Substitutions in a minibinder against a gamma carbonic anhydrase family protein

The target is a gamma carbonic anhydrase family protein from Myxococcia.

Target sequence: MTSVILPYRGVLPTIDASAFVAPNTSLIGDIRVGAESSVWFGSTLRGDVQPILIGARTSIQDNSVIHATDGWTPTVVGDDCVVGHRVILHGCSIGNRVLVGMGAIVMDGVEVGDDVLIGAGAILTPRTKVPSGTMVLGAPGKVKRELSTEERVSILAGAQHYVAKTREYREILTSA

Starting binder sequence: MDWDQLQQFIVARDESPDGDKEFAEFLSEFAKQNEESREVAKLILEEMAKNGDKSGKEVLALLV

Modelled complex:
Amino acid sequence: MTSVILPYRGVLPTIDASAFVAPNTSLIGDIRVGAESSVWFGSTLRGDVQPILIGARTSIQDNSVIHATDGWTPTVVGDDCVVGHRVILHGCSIGNRVLVGMGAIVMDGVEVGDDVLIGAGAILTPRTKVPSGTMVLGAPGKVKRELSTEERVSILAGAQHYVAKTREYREILTSA
Amino acid sequence: MDWDQLQQFIVARDESPDGDKEFAEFLSEFAKQNEESREVAKLILEEMAKNGDKSGKEVLALLV
Repeated sequence: MTSVILPYRGVLPTIDASAFVAPNTSLIGDIRVGAESSVWFGSTLRGDVQPILIGARTSIQDNSVIHATDGWTPTVVGDDCVVGHRVILHGCSIGNRVLVGMGAIVMDGVEVGDDVLIGAGAILTPRTKVPSGTMVLGAPGKVKRELSTEERVSILAGAQHYVAKTREYREILTSA
Repeated sequence: MDWDQLQQFIVARDESPDGDKEFAEFLSEFAKQNEESREVAKLILEEMAKNGDKSGKEVLALLV
């Protein structure tokens, strides 16, 4: 059971040696995955029409899809993020310390700042701009309020939890 | 206890009169998992207490 890591037109994914890529994943083309980041089971990152840039200590949770629109914008995710289960990121820019709730869809041209919570199942329609430090809910996504300082700390702690979690899974997979 | 639940506890703070209490209780249960989880939960509860959150203060006191 292995991941599928393929070049597209001569460009191969660049994955930091410390990053964790689970089995049953597909990473194609111009993809960069930073230090201590992780791509979890069933996820597909396809960098064939725009680059996909994933920062450090960021987890891309199970069954998520990252792509983009040819001729528009790359997909960028910053540091210390948790991209929840079954999320779609398509041509968007996401800052640091962002929790993207499970099942959310973040469309082309969306710009998300730092310290943001995107609620589970939210749909951020094209070109939506989300200020740093806020919570966005719904379909279409609307800013609900600012996050408190303890909420920002807990989002960062969640990202750090998944960095630690990868060590456990590396052991499980090497002993299988 | 799972960090996947984090956002639902954050959202509940706006939608339930017990939301702050439920957030603090989530952290209390998380703290029981191991020493690392306890340290993380304590850090967040300390921030809640600093911001005047009554439930955060009460739960933090029980961790000591």

All structures and outcomes here are computed predictions, and none has been measured in an experiment.

1. Problem: What do Leu43→Phe and Ile44→Asn do in the binder's third helix? Solution: The modelled interface deteriorates sharply, and no reliable pose emerges. The original residues rest against target Val153 and Ser154, respectively. A bulky ring and a polar amide may fit this patch poorly, though their effects cannot be separated.

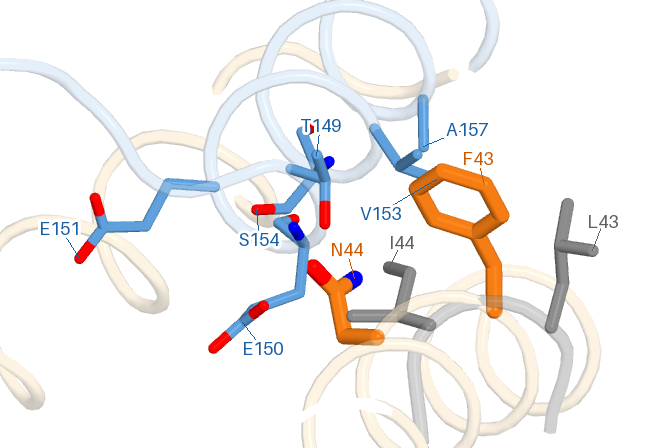
Ile44→Asn and Leu43→Phe near target Val153 and Ser154, with old side chains gray, new ones orange and target residues blue. Throughout, dashed lines are the polar contacts of just the one model drawn; only those that persist from model to model count as bonds in the text.

2. Problem: How does the first helix take Asp4→Ile, Leu6→Tyr, Arg13→His and Asp14→Trp? Solution: The predicted effect is strongly negative, leaving the binder's placement uncertain. In the baseline, Asp4 hydrogen-bonds to target His85 and Tyr162, and Leu6 touches target Ser154. Arg13 forms salt bridges with target Glu150 and Glu151, as Asp14 does with target Arg145. Losing so much polar pairing is a plausible cause.

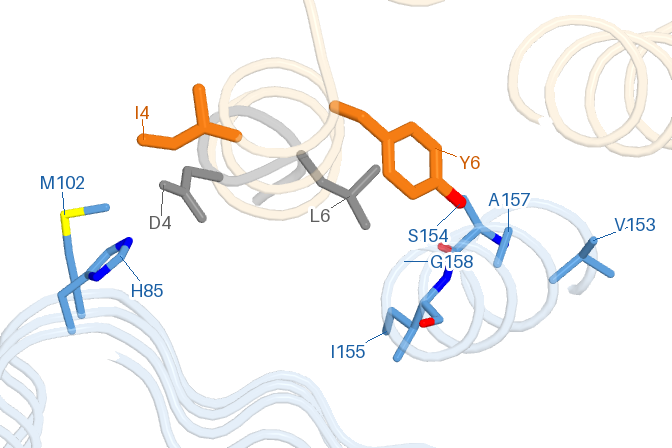
Asp4→Ile and Leu6→Tyr near target His85, Met102 and Ser154.

3. Problem: What follows from Gln7→Phe in the first helix? Solution: It is predicted to improve binding and enters the baseline. Glutamine packs against target Leu99, whereas phenylalanine also reaches target Ser154 and Ile155, suggesting that a ring suits this largely hydrophobic patch. Elsewhere, binder Glu36 gains contact with target His161, while Asp4 loses its hydrogen bond to target Tyr162.

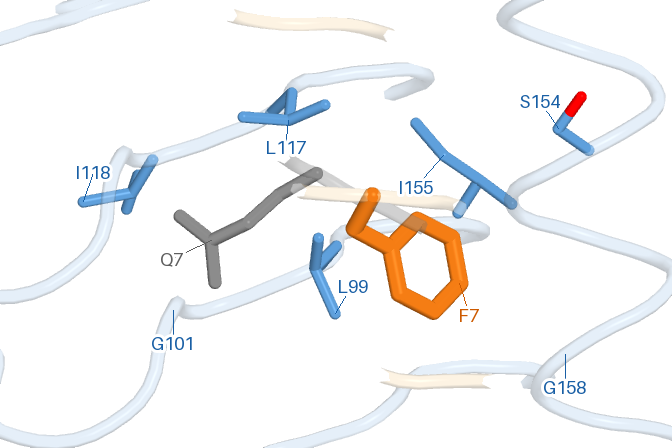
Gln7→Phe beside target Leu99, Ser154 and Ile155.

4. Problem: How do Trp3→Ile in the first helix and Asn51→Gln in the third fare? Solution: The variant is inferior by the score. Isoleucine keeps target Gly158 and His161 and adds Tyr162, but lacks tryptophan's contact with Ala157 and hydrogen bond to His161. Gln51 only grazes target Thr149 and Glu150, to which Asn51 hydrogen-bonds. With contacts both gained and lost elsewhere, either substitution could be responsible.

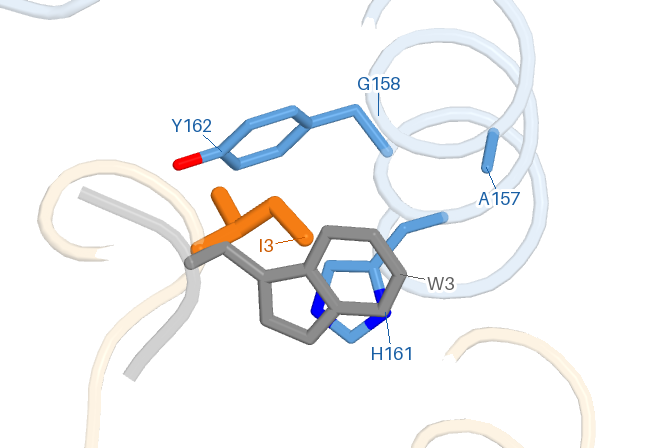
Trp3→Ile beside target Ala157, Gly158, His161 and Tyr162.

5. Problem: What about Glu22→Asn in the second helix with Leu43→Ala in the third? Solution: The modelled interface improves, and both are carried forward. Position 22 has no stable target contact, and position 43 only brushes target Val153, before and after. Binder Leu6 regains contact with target Ser154, but the substituted residues' own contacts do not explain the gain.

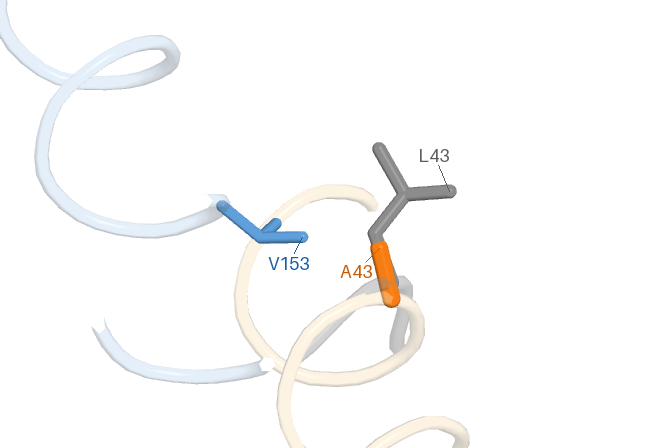
Leu43→Ala near target Val153.

6. Problem: What happens with Phe7→Asn, Arg13→Asn, Ala43→Ile and Glu47→Arg? Solution: The modelled interaction gets much weaker, with no dependable pose. The binder gives up the Phe7 ring and the charge behind Arg13's salt bridges. Its third-helix Glu47, which hydrogen-bonds to target Thr149 and lies against Glu150, also goes. Any of these losses could contribute.

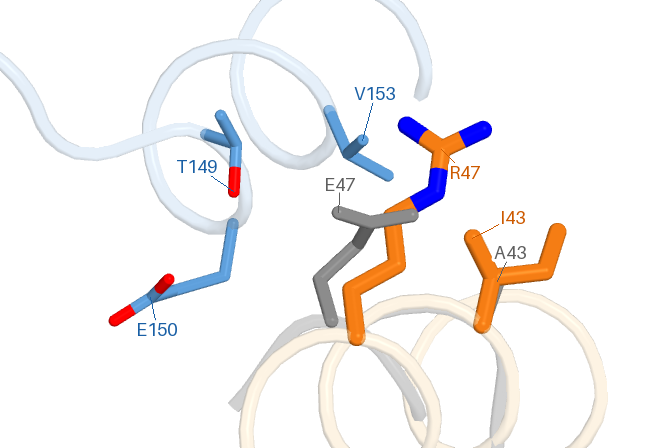
Glu47→Arg and Ala43→Ile near target Thr149, Glu150 and Val153.

7. Problem: How do Phe23→Tyr and Glu47→Pro compare with the baseline? Solution: They are far inferior by the score, and the pose is unresolved. Phe23, in the second helix, only skims target Glu150 and Ser154. Proline cannot reproduce Glu47's side-chain hydrogen bonding and may distort the third helix, making it the likelier cause.

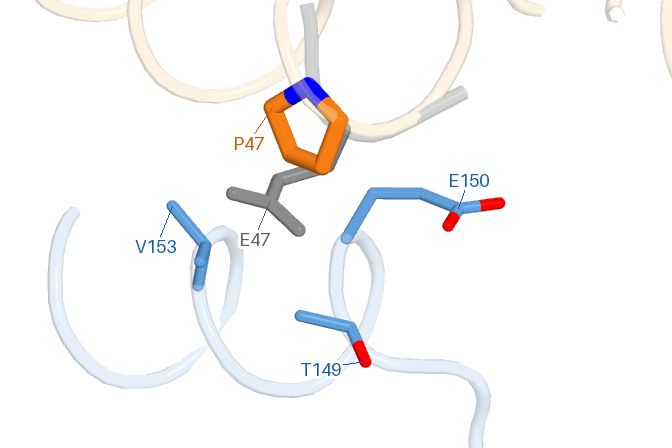
Glu47→Pro near target Thr149, Glu150 and Val153.

8. Problem: What comes of Trp3→Phe with Val64→Gln at the binder's C-terminus? Solution: The predicted effect is positive, and both join the baseline. Phenylalanine still covers target Ala157, Gly158 and His161, though the hydrogen bond to His161 disappears, as does Asp14's contact with target Lys144. Neither residue at position 64 steadily contacts the target. The smaller ring appears sufficient, but the contacts leave the gain unexplained.

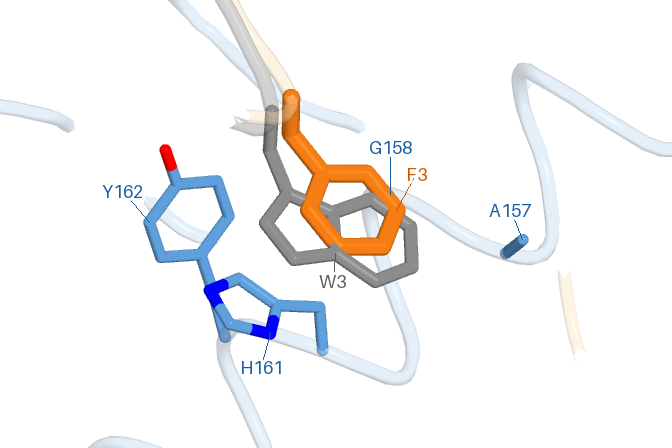
Trp3→Phe beside target Ala157, Gly158 and His161.

9. Problem: What is the effect of Leu6→Phe, Phe7→Arg, Glu36→Asp and Glu47→Lys? Solution: They are predicted to impair binding severely, and no clear pose remains. Arginine may sit poorly by target Leu99 and Ile155. Shortening Glu36 could break its hydrogen bond to target His161, while lysine may fail to replace Glu47 at target Thr149.

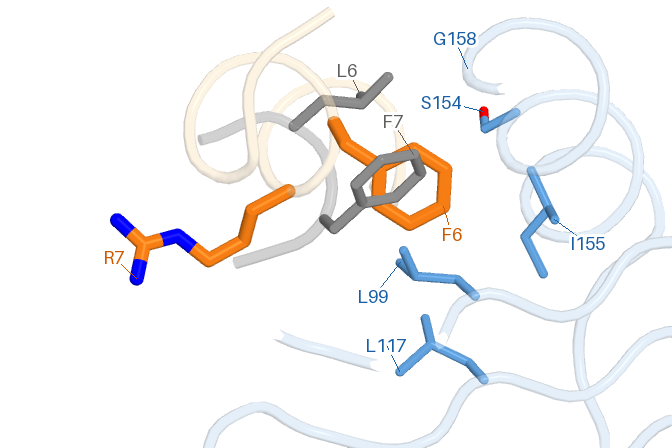
Phe7→Arg and Leu6→Phe near target Leu99, Ser154 and Ile155.

10. Problem: How does the design respond to Arg13→Leu and Glu47→Leu? Solution: The modelled interface deteriorates greatly, and the binder cannot be placed reliably. Leucine side chains can form neither the salt bridges to target Glu150 and Glu151 nor the hydrogen bond to Thr149. This end of the target helix seems to need polar partners.

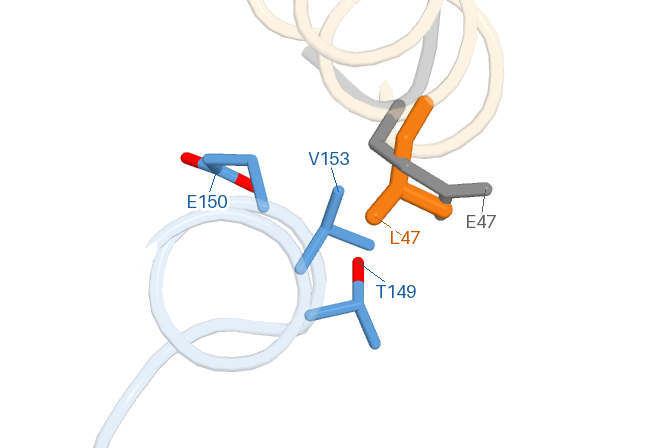
Glu47→Leu near target Thr149, Glu150 and Val153.

11. Problem: What do Asp14→Ser and Glu47→Arg yield? Solution: The predicted effect is heavily negative, without a trustworthy pose. Serine lacks the charge that pairs Asp14 with target Arg145. Arginine might look complementary to target Glu150, but it may forfeit Glu47's hydrogen bond to target Thr149.

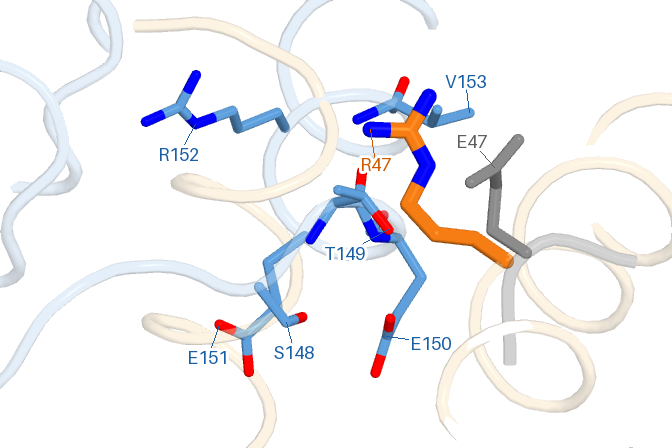
Glu47→Arg near target Thr149, Glu150 and Arg152.

12. Problem: Does Met1→Pro alter the prediction? Solution: The modelled interaction is essentially unchanged, and the baseline keeps methionine. Neither residue at the binder's N-terminus makes lasting contact with the target, which probably explains the tolerance.

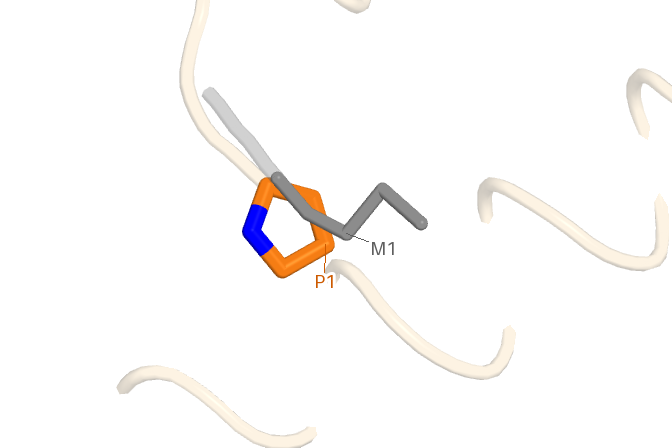
Met1→Pro, with no target residue close enough to draw.

13. Problem: What results from Phe3→Leu, Leu6→His, Ile10→Trp and Ile44→Asn? Solution: The modelled interaction becomes far weaker, and its geometry is uncertain. In the baseline, Ile10 nestles against target Leu117 and Glu151, and Ile44 against target Glu150 and Ser154. Tryptophan may crowd the interface, while the other substitutions remove a ring and make two packing positions polar.

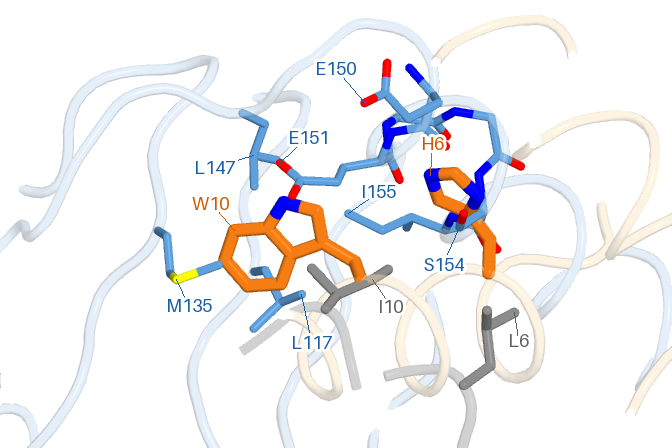
Ile10→Trp and Leu6→His near target Leu117, Glu151 and Ser154.

14. Problem: What does Ile44→Trp do alone? Solution: It is predicted to impair binding greatly. Tryptophan keeps contact with target Glu150, reaches Glu151 and hydrogen-bonds to Ser154, and binder Asp4 regains its bond to target Tyr162. However, Leu6 leaves target Ser154, Ile10 leaves target Leu117, and Arg13 loses its salt bridge to target Glu150. The large ring seems to gain contacts at its neighbours' expense.

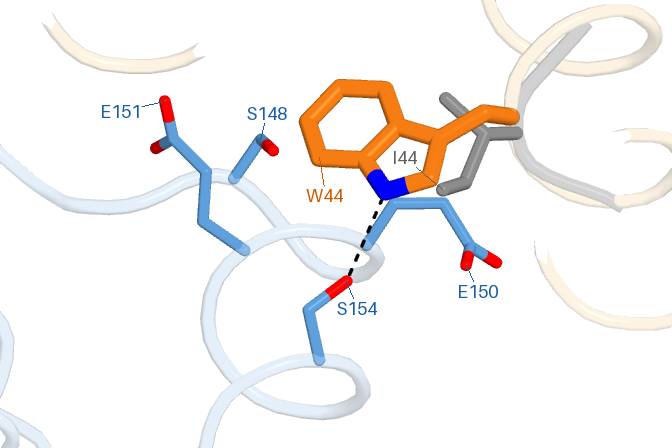
Ile44→Trp beside target Glu150, Glu151 and Ser154.

15. Problem: How does Phe7→Val fare alone? Solution: It is far inferior by the score and yields no convincing pose. Valine is hydrophobic but probably too short to span target Leu99, Ser154 and Ile155 as phenylalanine does. Its branched shape is also less suited to a helix.

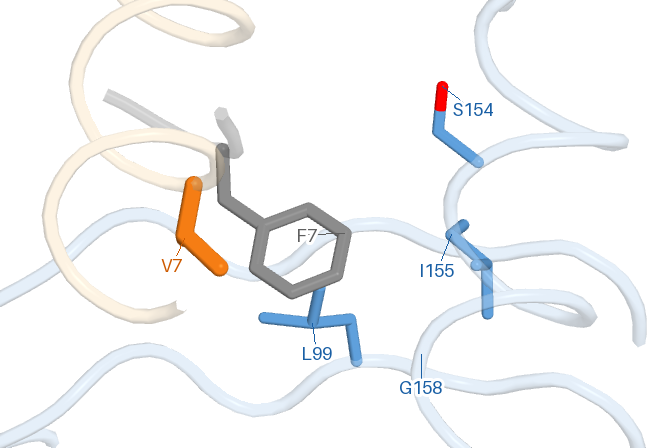
Phe7→Val near target Leu99, Ser154 and Ile155.

16. Problem: What follows from Phe3→Tyr, Ile10→Lys, Phe23→Glu and Glu47→Arg? Solution: The predicted effect is strongly negative, with no settled placement. Lysine brings charge to where Ile10 meets target Leu117, glutamate at position 23 may disturb the binder's own packing, and Glu47 is replaced again. No single cause can be isolated.

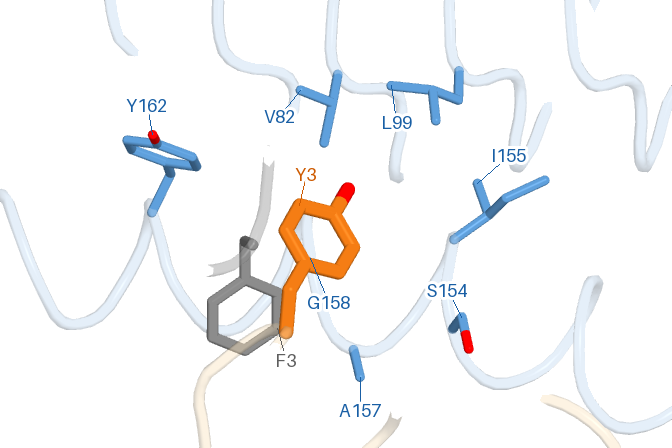
Phe3→Tyr near target Ala157, Gly158 and Tyr162.

17. Problem: What happens with Phe3→Tyr, Leu6→Met, Asn34→Asp and Glu46→Thr? Solution: The modelled interface deteriorates sharply. Tyrosine keeps phenylalanine's contacts and adds target Tyr162, but the pose shifts, Met6 lacks leucine's contact with target Ser154, and Ile44 loses target Glu150. Binder positions 34, in a loop, and 46, in the third helix, have no steady target contact either way. The shift may outweigh the added packing.

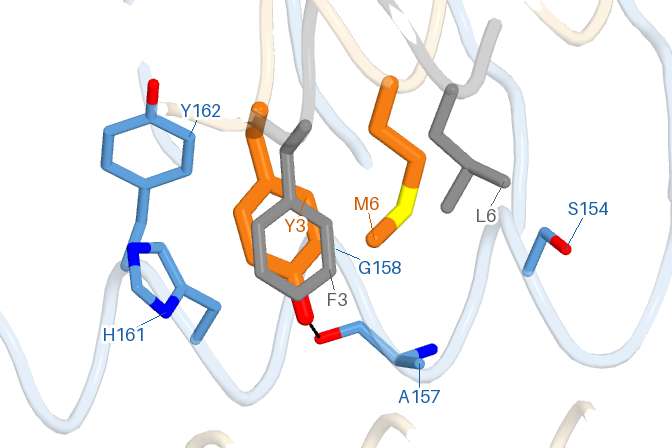
Phe3→Tyr and Leu6→Met near target Ser154, His161 and Tyr162.

18. Problem: What comes of Met1→Pro, Leu6→Met, Lys42→Ile and Glu46→Thr? Solution: The variant is superior by the score and becomes the baseline. Met6 touches target Ser154 more lightly than leucine, Ile10 loses target Leu117, and the other substituted positions still lack steady target contacts, so the contacts do not explain the gain. Met6 and Thr46 also appear in trial 17, which points to Tyr3 or Asp34 as the likelier liability there.

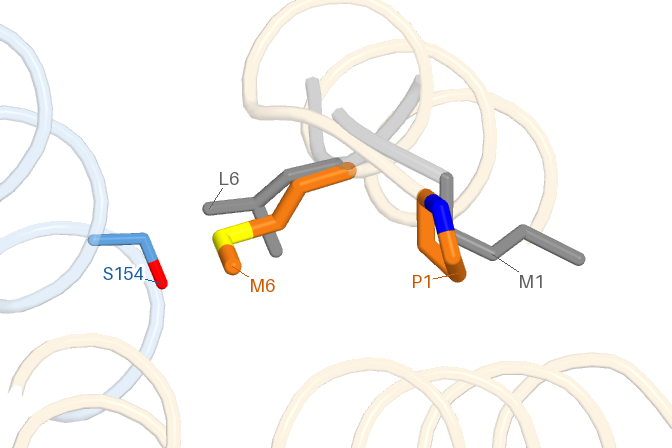
Leu6→Met and Met1→Pro, shown with target Ser154.

The best design comes from trial 18 and is far superior to the start by the score. It carries Met1→Pro, Trp3→Phe, Leu6→Met, Gln7→Phe, Glu22→Asn, Lys42→Ile, Leu43→Ala, Glu46→Thr and Val64→Gln.

Final binder sequence: PDFDQMFQFIVARDESPDGDKNFAEFLSEFAKQNEESREVAIAILTEMAKNGDKSGKEVLALLQ

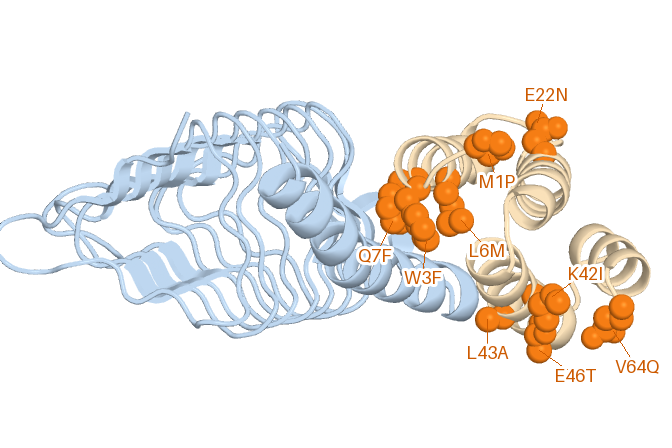
The final complex, with the target pale blue, the binder pale orange and side chains that differ from the start as orange spheres.

The predictions favor an interface carried by the binder's first and third helices. The clearest preference is phenylalanine at position 7, against target Leu99, Ser154 and Ile155, where it outperforms both glutamine and valine in single substitutions. An aromatic ring at position 3 appears to suit target Ala157, Gly158 and His161, with phenylalanine in the best design and tyrosine suspect. Moderate aliphatic side chains complete the packing: Ile10 on target Glu151, Val11 on target Leu137, Val40 on target Ala157, and Ile44 and Met48 on target Glu150.

They also favor keeping the polar partners. Binder Arg13 pairs with target Glu150 and Glu151, and binder Asp14 with target Arg145. Hydrogen bonds link Asp4 to target His85, Glu36 to target His161, and Glu47 and Asn51 to target Thr149. Support for each is indirect, since none is substituted alone.

The predictions argue against a small or polar residue at position 7 and tryptophan at position 44. Less certainly, they discourage asparagine at position 44, bulk or charge at position 10, and replacing Arg13, Asp14 or Glu47.